Biochemist: The target is CobZ, an alpha-ribazole phosphatase from an unclassified Methanothrix, and this site mixes aromatic and aliphatic side chains with charges of both signs. How does a binder cover the greasy parts without stranding the polar ones? We start from a helical minibinder of 64 residues.

Target: MAKMDIIDVLKSMGITEDRIVSAALDLYFPHPGVETREKAEAKFRSEMDLALSDPNLALLIYAGVLLEAEGAKCSLPNLEQSDYENDLTCLIADEVLGLAIAKYVGGYKGLFEYVRYDKAKPGILSTLGPFMDDVIAGLIGGISANMYTRAVSD

Starting binder: SIEELKERLSGYDEDTLQEAKDLIYEFFDMIENGNFTYQDIVDIQDELEDIMPPEDIYALLYLL

Structure prediction before any mutation:
Amino acid sequence: MAKMDIIDVLKSMGITEDRIVSAALDLYFPHPGVETREKAEAKFRSEMDLALSDPNLALLIYAGVLLEAEGAKCSLPNLEQSDYENDLTCLIADEVLGLAIAKYVGGYKGLFEYVRYDKAKPGILSTLGPFMDDVIAGLIGGISANMYTRAVSD
Amino acid sequence: SIEELKERLSGYDEDTLQEAKDLIYEFFDMIENGNFTYQDIVDIQDELEDIMPPEDIYALLYLL
Repeated sequence: MAKMDIIDVLKSMGITEDRIVSAALDLYFPHPGVETREKAEAKFRSEMDLALSDPNLALLIYAGVLLEAEGAKCSLPNLEQSDYENDLTCLIADEVLGLAIAKYVGGYKGLFEYVRYDKAKPGILSTLGPFMDDVIAGLIGGISANMYTRAVSD
Repeated sequence: SIEELKERLSGYDEDTLQEAKDLIYEFFDMIENGNFTYQDIVDIQDELEDIMPPEDIYALLYLL
């Protein structure tokens, strides 16, 4: 059996690269090196391809995938179905995972962007479960920070 | 370019820029010390957004 990559896993959940990019561009700001949406899309996709090729990031994302799947079945230890369904602020594990992803991908700036995306929940982020919305927001935040940083350097 | 980022911020008086810089330095210290939460970052972002629009906050962040 061929080894499944994280991009295929996300696609199987309806989380396509196009939807990730669309959400990222909803909060995009014109910035030196990415002054137009077309430049930003191209740069974001390039940085996303680089990030998703990293097996460590893939494992962090997959942890969220597994948690979401078990949460949907009410199979998570020590967590009631109502806690999962309500996505209450007292459930912190999803935020810890999102922060870890954002920091791993984009450092301090990634953390800053992650919170901005997670608060606004543009596009697909408003449709995801409690673990995956933080995971994908963290990913977008980290990639966005790298986009802005590397665009200025170019 | 770096100069484009500096130009974007040239309309702010020194007191306003210093207030924003102090908040970003607080963010850096918080992350460096490793003792922070999601809400801590939210709080700093909210304070910065009272001072300047997000695009200027990010420009300043990249200059520091």

Structural biologist: The structures and the effects on binding are all computed predictions, not measurements. Initially, binder helix 1 lies by target Pro32, helix 2 by Tyr108, helix 3 along Phe112, Val115 and Lys119, and helix 4 against Phe29 and Tyr148. Each variant is compared with the reference, the best design so far.

Biochemist: Does Asp46Gly in the binder compromise predicted binding?

Structural biologist: No, it matches the reference. Asp46, on helix 3, forms a salt bridge with target Lys119, whereas glycine makes no lasting contact. The bridge seems dispensable, perhaps because water competes well for both charges.

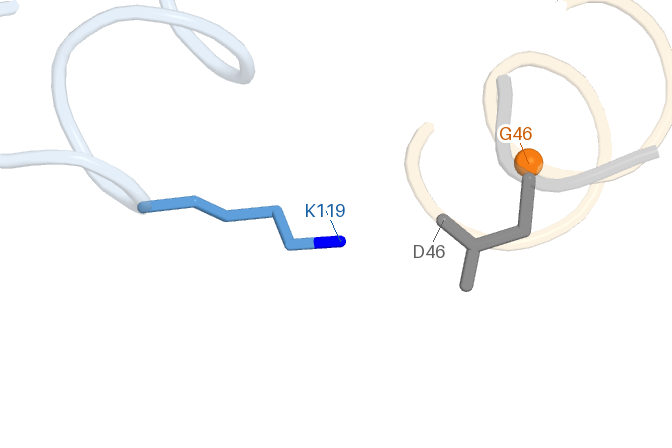
Asp46Gly beside target Lys119, with the old side chain in gray, the new in orange and target residues in blue. The close-ups each come from a single predicted structure, whose polar contacts are dashed; the text goes by what most predictions agree on, which may be fewer bonds.

Biochemist: What's Leu61Phe likely to do to binding?

Structural biologist: Likely nothing. Either side chain rests against target Lys109 and Phe112 from helix 4. Other contacts come and go, with binder Phe27 leaving Phe112, so the larger ring may simply redistribute the packing.

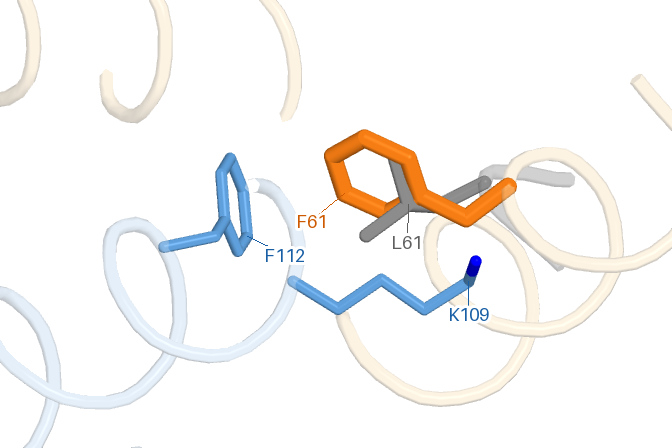
Leu61Phe with target Lys109 and Phe112.

Biochemist: Can you tell me whether Glu32Arg improves or worsens binding?

Structural biologist: Neither; it looks neutral in the prediction. Glutamate and arginine at this helix 2 position both only graze target Tyr108, so the charge reversal probably has little to act on.

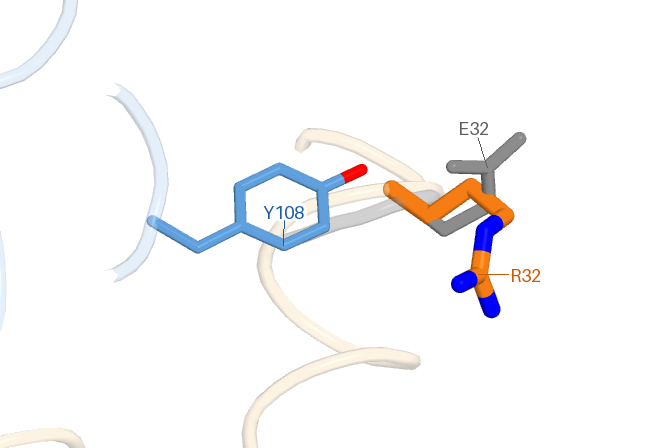
Glu32Arg near target Tyr108.

Biochemist: Is the Phe28Gln variant expected to hold onto the target as well as before?

Structural biologist: Yes, just as well. Phe28, also on helix 2, leans on target Tyr108. Glutamine keeps that contact and adds a hydrogen bond to it, which may make up for the missing ring.

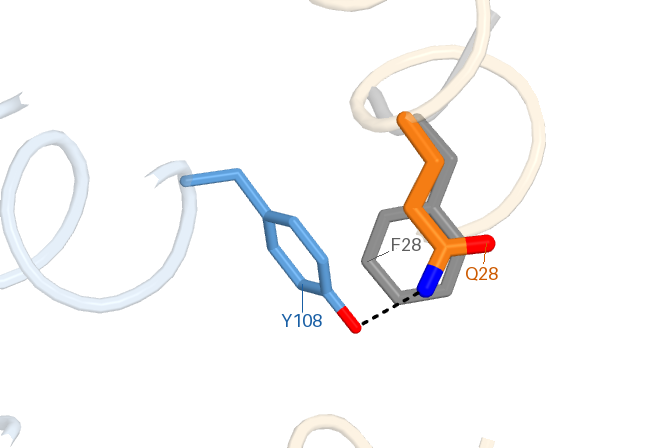
Phe28Gln against target Tyr108.

Biochemist: How does binding shift, if at all, with Val42Ala?

Structural biologist: The prediction shifts upward, and this becomes the reference. Valine on helix 3 presses against target Val115 and Lys119, while alanine only brushes them, and binder Gln45 gains contact with target Arg116. A smaller side chain might let the helix settle differently, but the contacts offer no firm explanation.

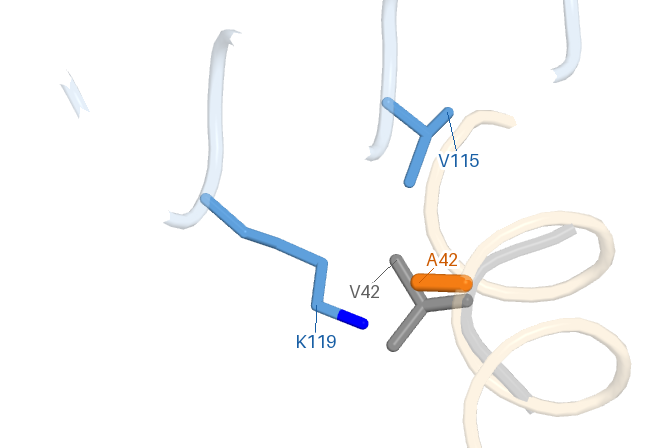
Val42Ala facing target Val115 and Lys119.

Biochemist: With Ala42 in place, does Tyr38Met compromise binding?

Structural biologist: Yes, it's predicted to. Tyr38, early in helix 3, sits against target Glu95, Tyr114, Val115 and Asp118, and hydrogen-bonds to Asp118. Methionine reaches the same residues without that bond, and binder Phe36 parts from target Leu111. A flexible chain may be costlier to hold in place than a ring.

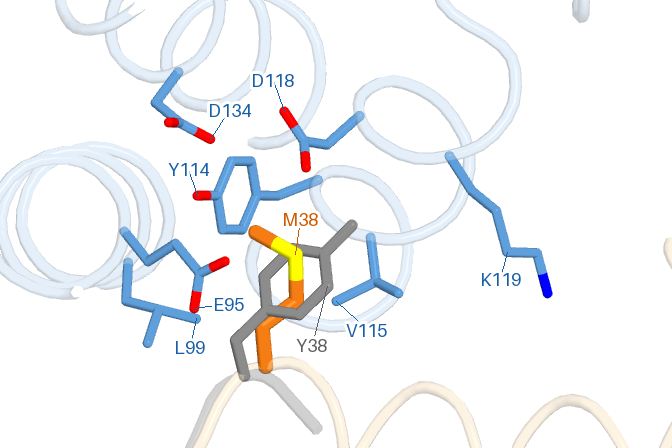
Tyr38Met among target Glu95, Tyr114, Val115 and Asp118.

Biochemist: What's the likely effect of Arg8Leu on binding?

Structural biologist: Probably none. Arg8, on helix 1, hydrogen-bonds to the backbone of target Pro30. Leucine can't do that and finds no stable partner, so the bond appears to contribute little.

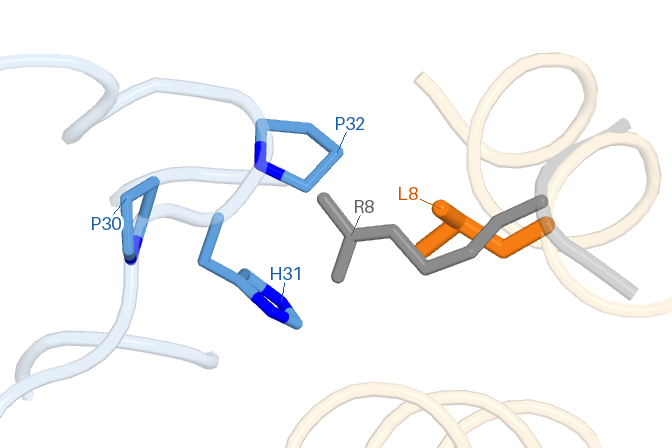
Arg8Leu near target Pro30, His31 and Pro32.

Biochemist: Does Leu48Ile improve or worsen predicted binding?

Structural biologist: It worsens it. Leu48 on helix 3 meets the ring of target Phe112, but isoleucine has no persistent contact, and binder Gln45 loses target Arg116. The two are isomers, so shape is the likely issue: isoleucine branches closer to the backbone and apparently misses the ring.

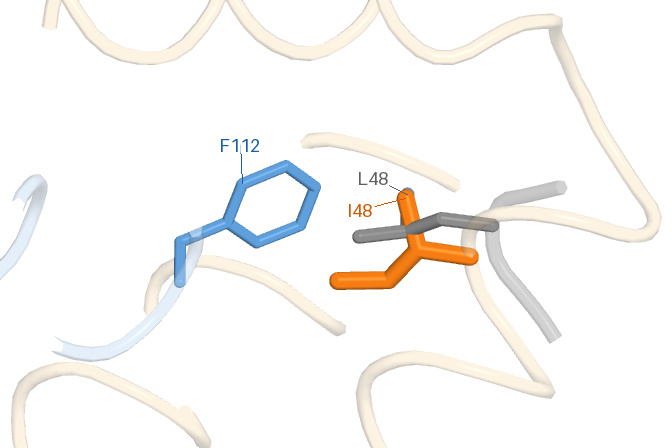
Leu48Ile beside target Phe112.

Biochemist: Does the Ile41Phe variant still hold on as well as before?

Structural biologist: No, it's predicted to hold on less well. Ile41 on helix 3 nestles against target Val115, whereas phenylalanine contacts Leu99 instead. Binder Phe36 loses target Leu99 and Leu111, and binder Tyr38 loses Val115. Despite some new contacts elsewhere, the ring seems to disrupt this hydrophobic cluster.

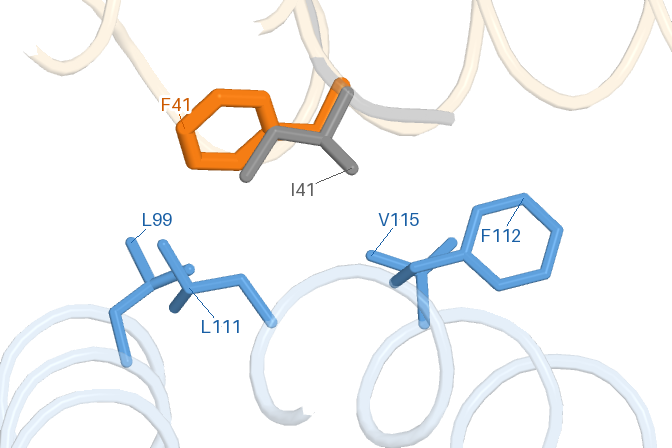
Ile41Phe amid target Leu99, Leu111, Phe112 and Val115.

Biochemist: Could you tell me how binding shifts, if at all, with Tyr58Phe?

Structural biologist: It doesn't shift in the prediction. In the reference, Tyr58 on helix 4 touches target Phe29, His31, Lys109, Glu113 and Tyr148, and hydrogen-bonds to the Ala145 backbone. Phenylalanine keeps only Phe29 and Glu113. Tyrosine's extra interactions seem to bring little net benefit.

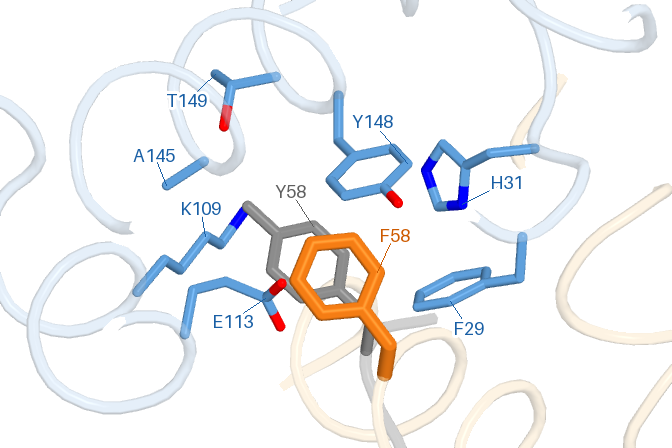
Tyr58Phe with target Phe29, His31, Lys109, Glu113, Ala145 and Tyr148.

Biochemist: Does Tyr38Val compromise binding relative to the reference?

Structural biologist: No, it's a predicted improvement, and it's carried forward. Valine keeps target Glu95 and Val115 but gives up Tyr114 and Asp118, hydrogen bond included. Meanwhile, binder Tyr58 gains hydrogen bonds to target Glu113 and Arg116, and the Asp46 salt bridge lapses. Valine also shares methionine's loss of the contact between binder Phe36 and target Leu111, so neither that nor the missing Asp118 bond explains methionine's result alone. A compact, less flexible side chain may seat better.

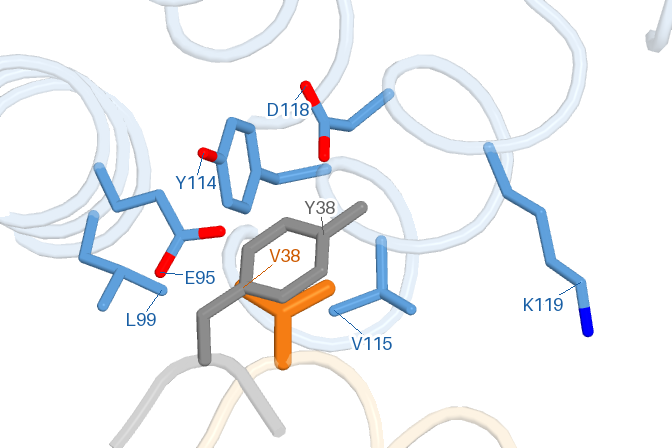
Tyr38Val among target Glu95, Tyr114, Val115 and Asp118.

Biochemist: On that Tyr38Val/Val42Ala background, what's Ile41Val likely to do to binding?

Structural biologist: Likely diminish it. Valine still touches target Val115, as isoleucine does, while contacts shuffle elsewhere: binder Ile2 and Leu5 leave target Val152, for instance. With a methyl group gone, it may underfill the space. Both a larger and a smaller residue fare worse, suggesting a close fit for isoleucine.

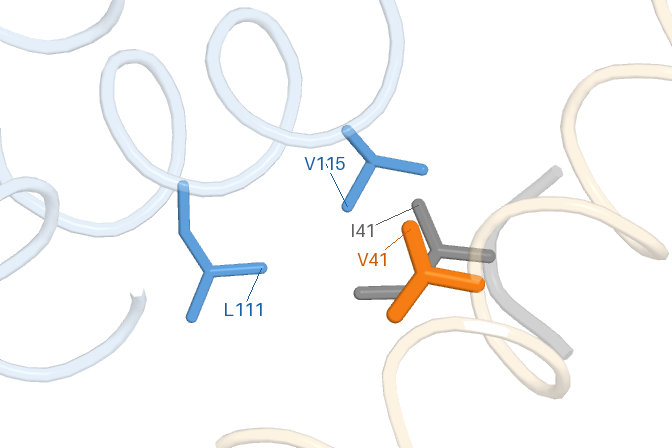
Ile41Val next to target Leu111 and Val115.

Biochemist: Can you tell me whether Ile31Glu improves or worsens binding?

Structural biologist: It's predicted to worsen it. Binder Ile31, on helix 2, covers target Tyr108 and Leu111. Glutamate keeps Tyr108 and forms a salt bridge with Lys103, but abandons Leu111. Binder Asp46 and Glu49 also pair with target Lys119. These ion pairs apparently can't repay the lost hydrophobic contact and the cost of stripping water from a carboxylate.

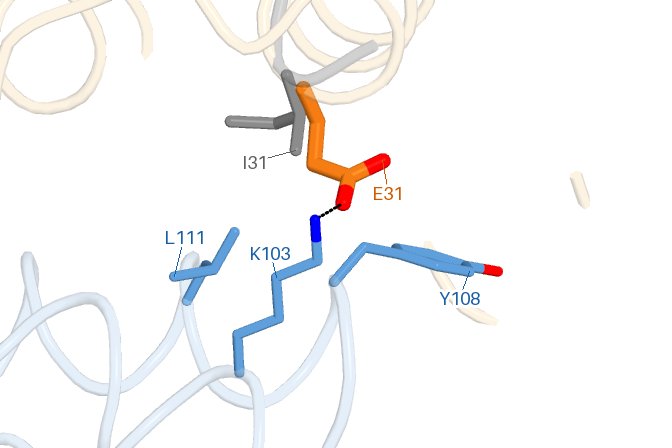
Ile31Glu with target Lys103, Tyr108 and Leu111.

Biochemist: Does the Tyr58His variant hold onto the target as well as before?

Structural biologist: Yes, and it's predicted to hold on far better, making it the new reference. By now Tyr58 lies against target Phe29, Phe112, Glu113 and Tyr148, with hydrogen bonds to Glu113 and Arg116. Histidine keeps Phe29 and Tyr148, drops the rest, and both touches and hydrogen-bonds to target His31. Binder Leu5 moves from target Val152 to His31, and binder Ile57 reaches Phe112. Since phenylalanine brought no gain, removing the hydroxyl seems insufficient; a smaller ring with its own hydrogen-bonding nitrogens probably suits this spot.

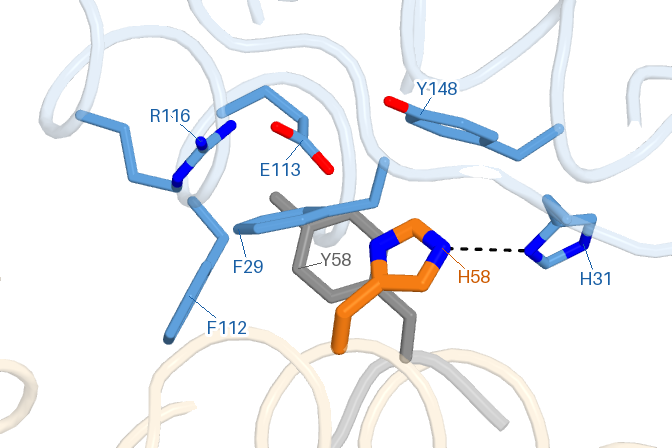
Tyr58His among target Phe29, His31, Phe112, Glu113, Arg116 and Tyr148.

Biochemist: With His58 retained, how does binding shift, if at all, with Ile2Met?

Structural biologist: No shift is predicted. Ile2, at the start of helix 1, skims target Val152 and Asp154. Methionine makes fuller contact with Val152, but that residue is near the chain's end and may be too mobile to offer much.

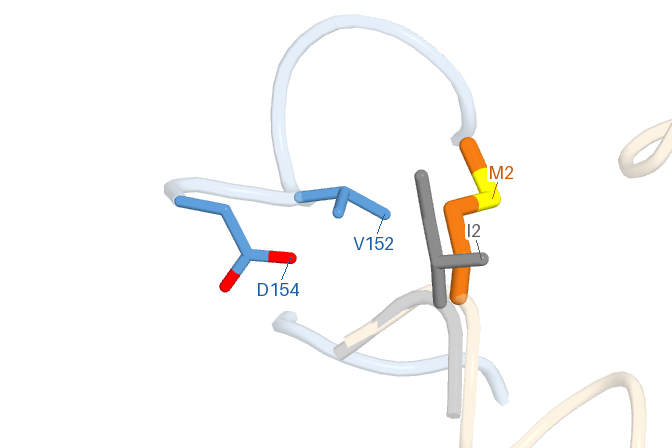
Ile2Met near target Val152 and Asp154.

Biochemist: Does the reversion Ala42Val compromise predicted binding?

Structural biologist: No, it matches the reference, which keeps alanine. Ala42 now contacts target Lys119, and valine adds Val115. Alanine's earlier advantage therefore seems to depend on context, as positions 38 and 58 have since changed.

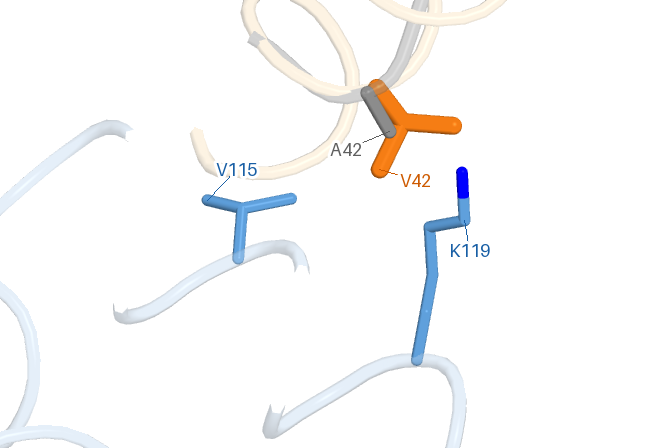
Ala42Val facing target Val115 and Lys119.

Biochemist: What's Glu4Ile likely to do to binding?

Structural biologist: Likely nothing. Glu4 on helix 1 rests on target Pro32, close to the like-charged Glu35. Isoleucine removes that charge but scarcely reaches Pro32, and binder Arg8 regains its bond to the Pro30 backbone. These effects may cancel, or each may be small.

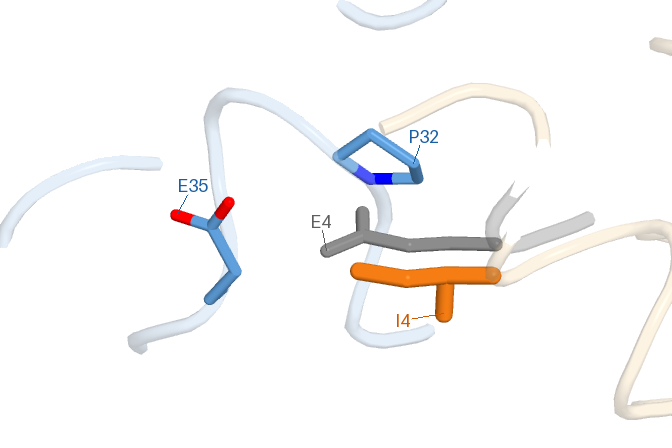
Glu4Ile by target Pro32 and Glu35.

Biochemist: Does Glu32Arg improve or worsen binding on the current background?

Structural biologist: Neither; the prediction is neutral again. This time binder Glu32 hydrogen-bonds to target Tyr108, while arginine hardly meets it. That bond, too, appears expendable.

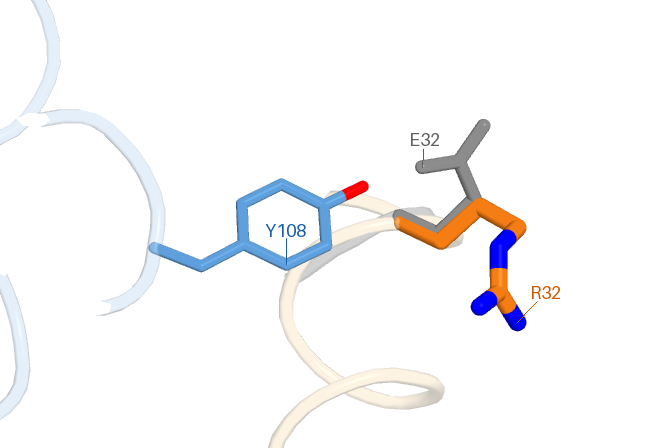
Glu32Arg alongside target Tyr108.

Biochemist: Is the Val38Phe variant expected to hold on as well as before?

Structural biologist: Yes, just as well, so valine stays. Val38 now touches target Glu95, Leu99, Tyr114 and Val115. Phenylalanine trades Leu99 for Asp118, and binder Phe36 recovers target Leu111. Small size can't be the whole story, then. Valine and phenylalanine are both nonpolar and less flexible than methionine, which may matter, though the changed background limits the comparison.

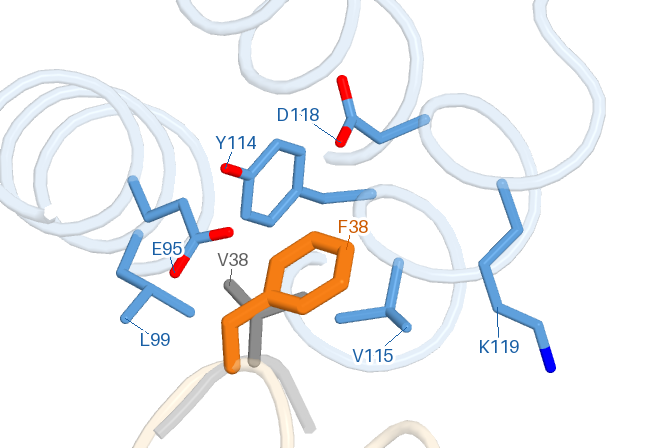
Val38Phe among target Glu95, Leu99, Tyr114, Val115 and Asp118.

Biochemist: Which design comes out best overall?

Structural biologist: Tyr38Val/Val42Ala/Tyr58His. It's predicted to bind far better than the starting design, and its interface is modelled with confidence.

Final binder: SIEELKERLSGYDEDTLQEAKDLIYEFFDMIENGNFTVQDIADIQDELEDIMPPEDIHALLYLL

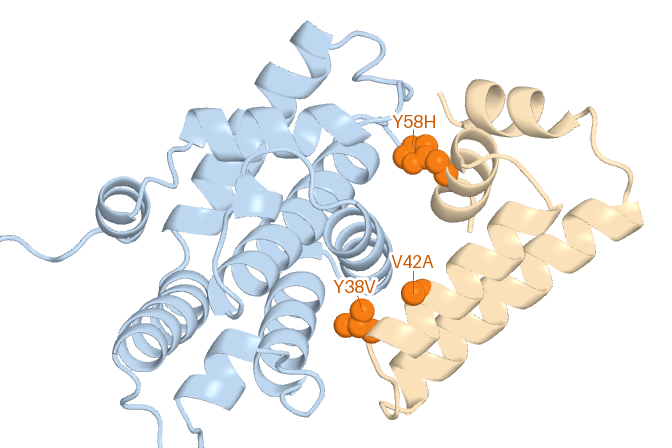
The whole final complex, with the target in pale blue, the binder in pale orange and side chains that differ from the start as orange spheres.

Biochemist: So what does this target want from a binder?

Structural biologist: The predictions favor closely fitted aliphatic side chains over its hydrophobic patch: binder Ile31 on target Tyr108 and Leu111, Ile41 on Val115, and Leu48 on Phe112. They also favor histidine at binder position 58, against target Phe29 and Tyr148 and hydrogen-bonded to His31, which gives the largest predicted gain. Position 38 does well with valine or phenylalanine, and position 42 ultimately accepts alanine or valine. Binder Phe27, Gln45 and Tyr62 also make broad contact, but no variant tests them.

Binder positions 2, 4, 8, 28, 32, 46 and 61 tolerate the mutations tried, without predicted gain. The predictions argue against glutamate at 31, methionine at 38, a larger or smaller residue at 41 and isoleucine at 48. Above all, they favor preserving the hydrophobic fit over trading it for salt bridges.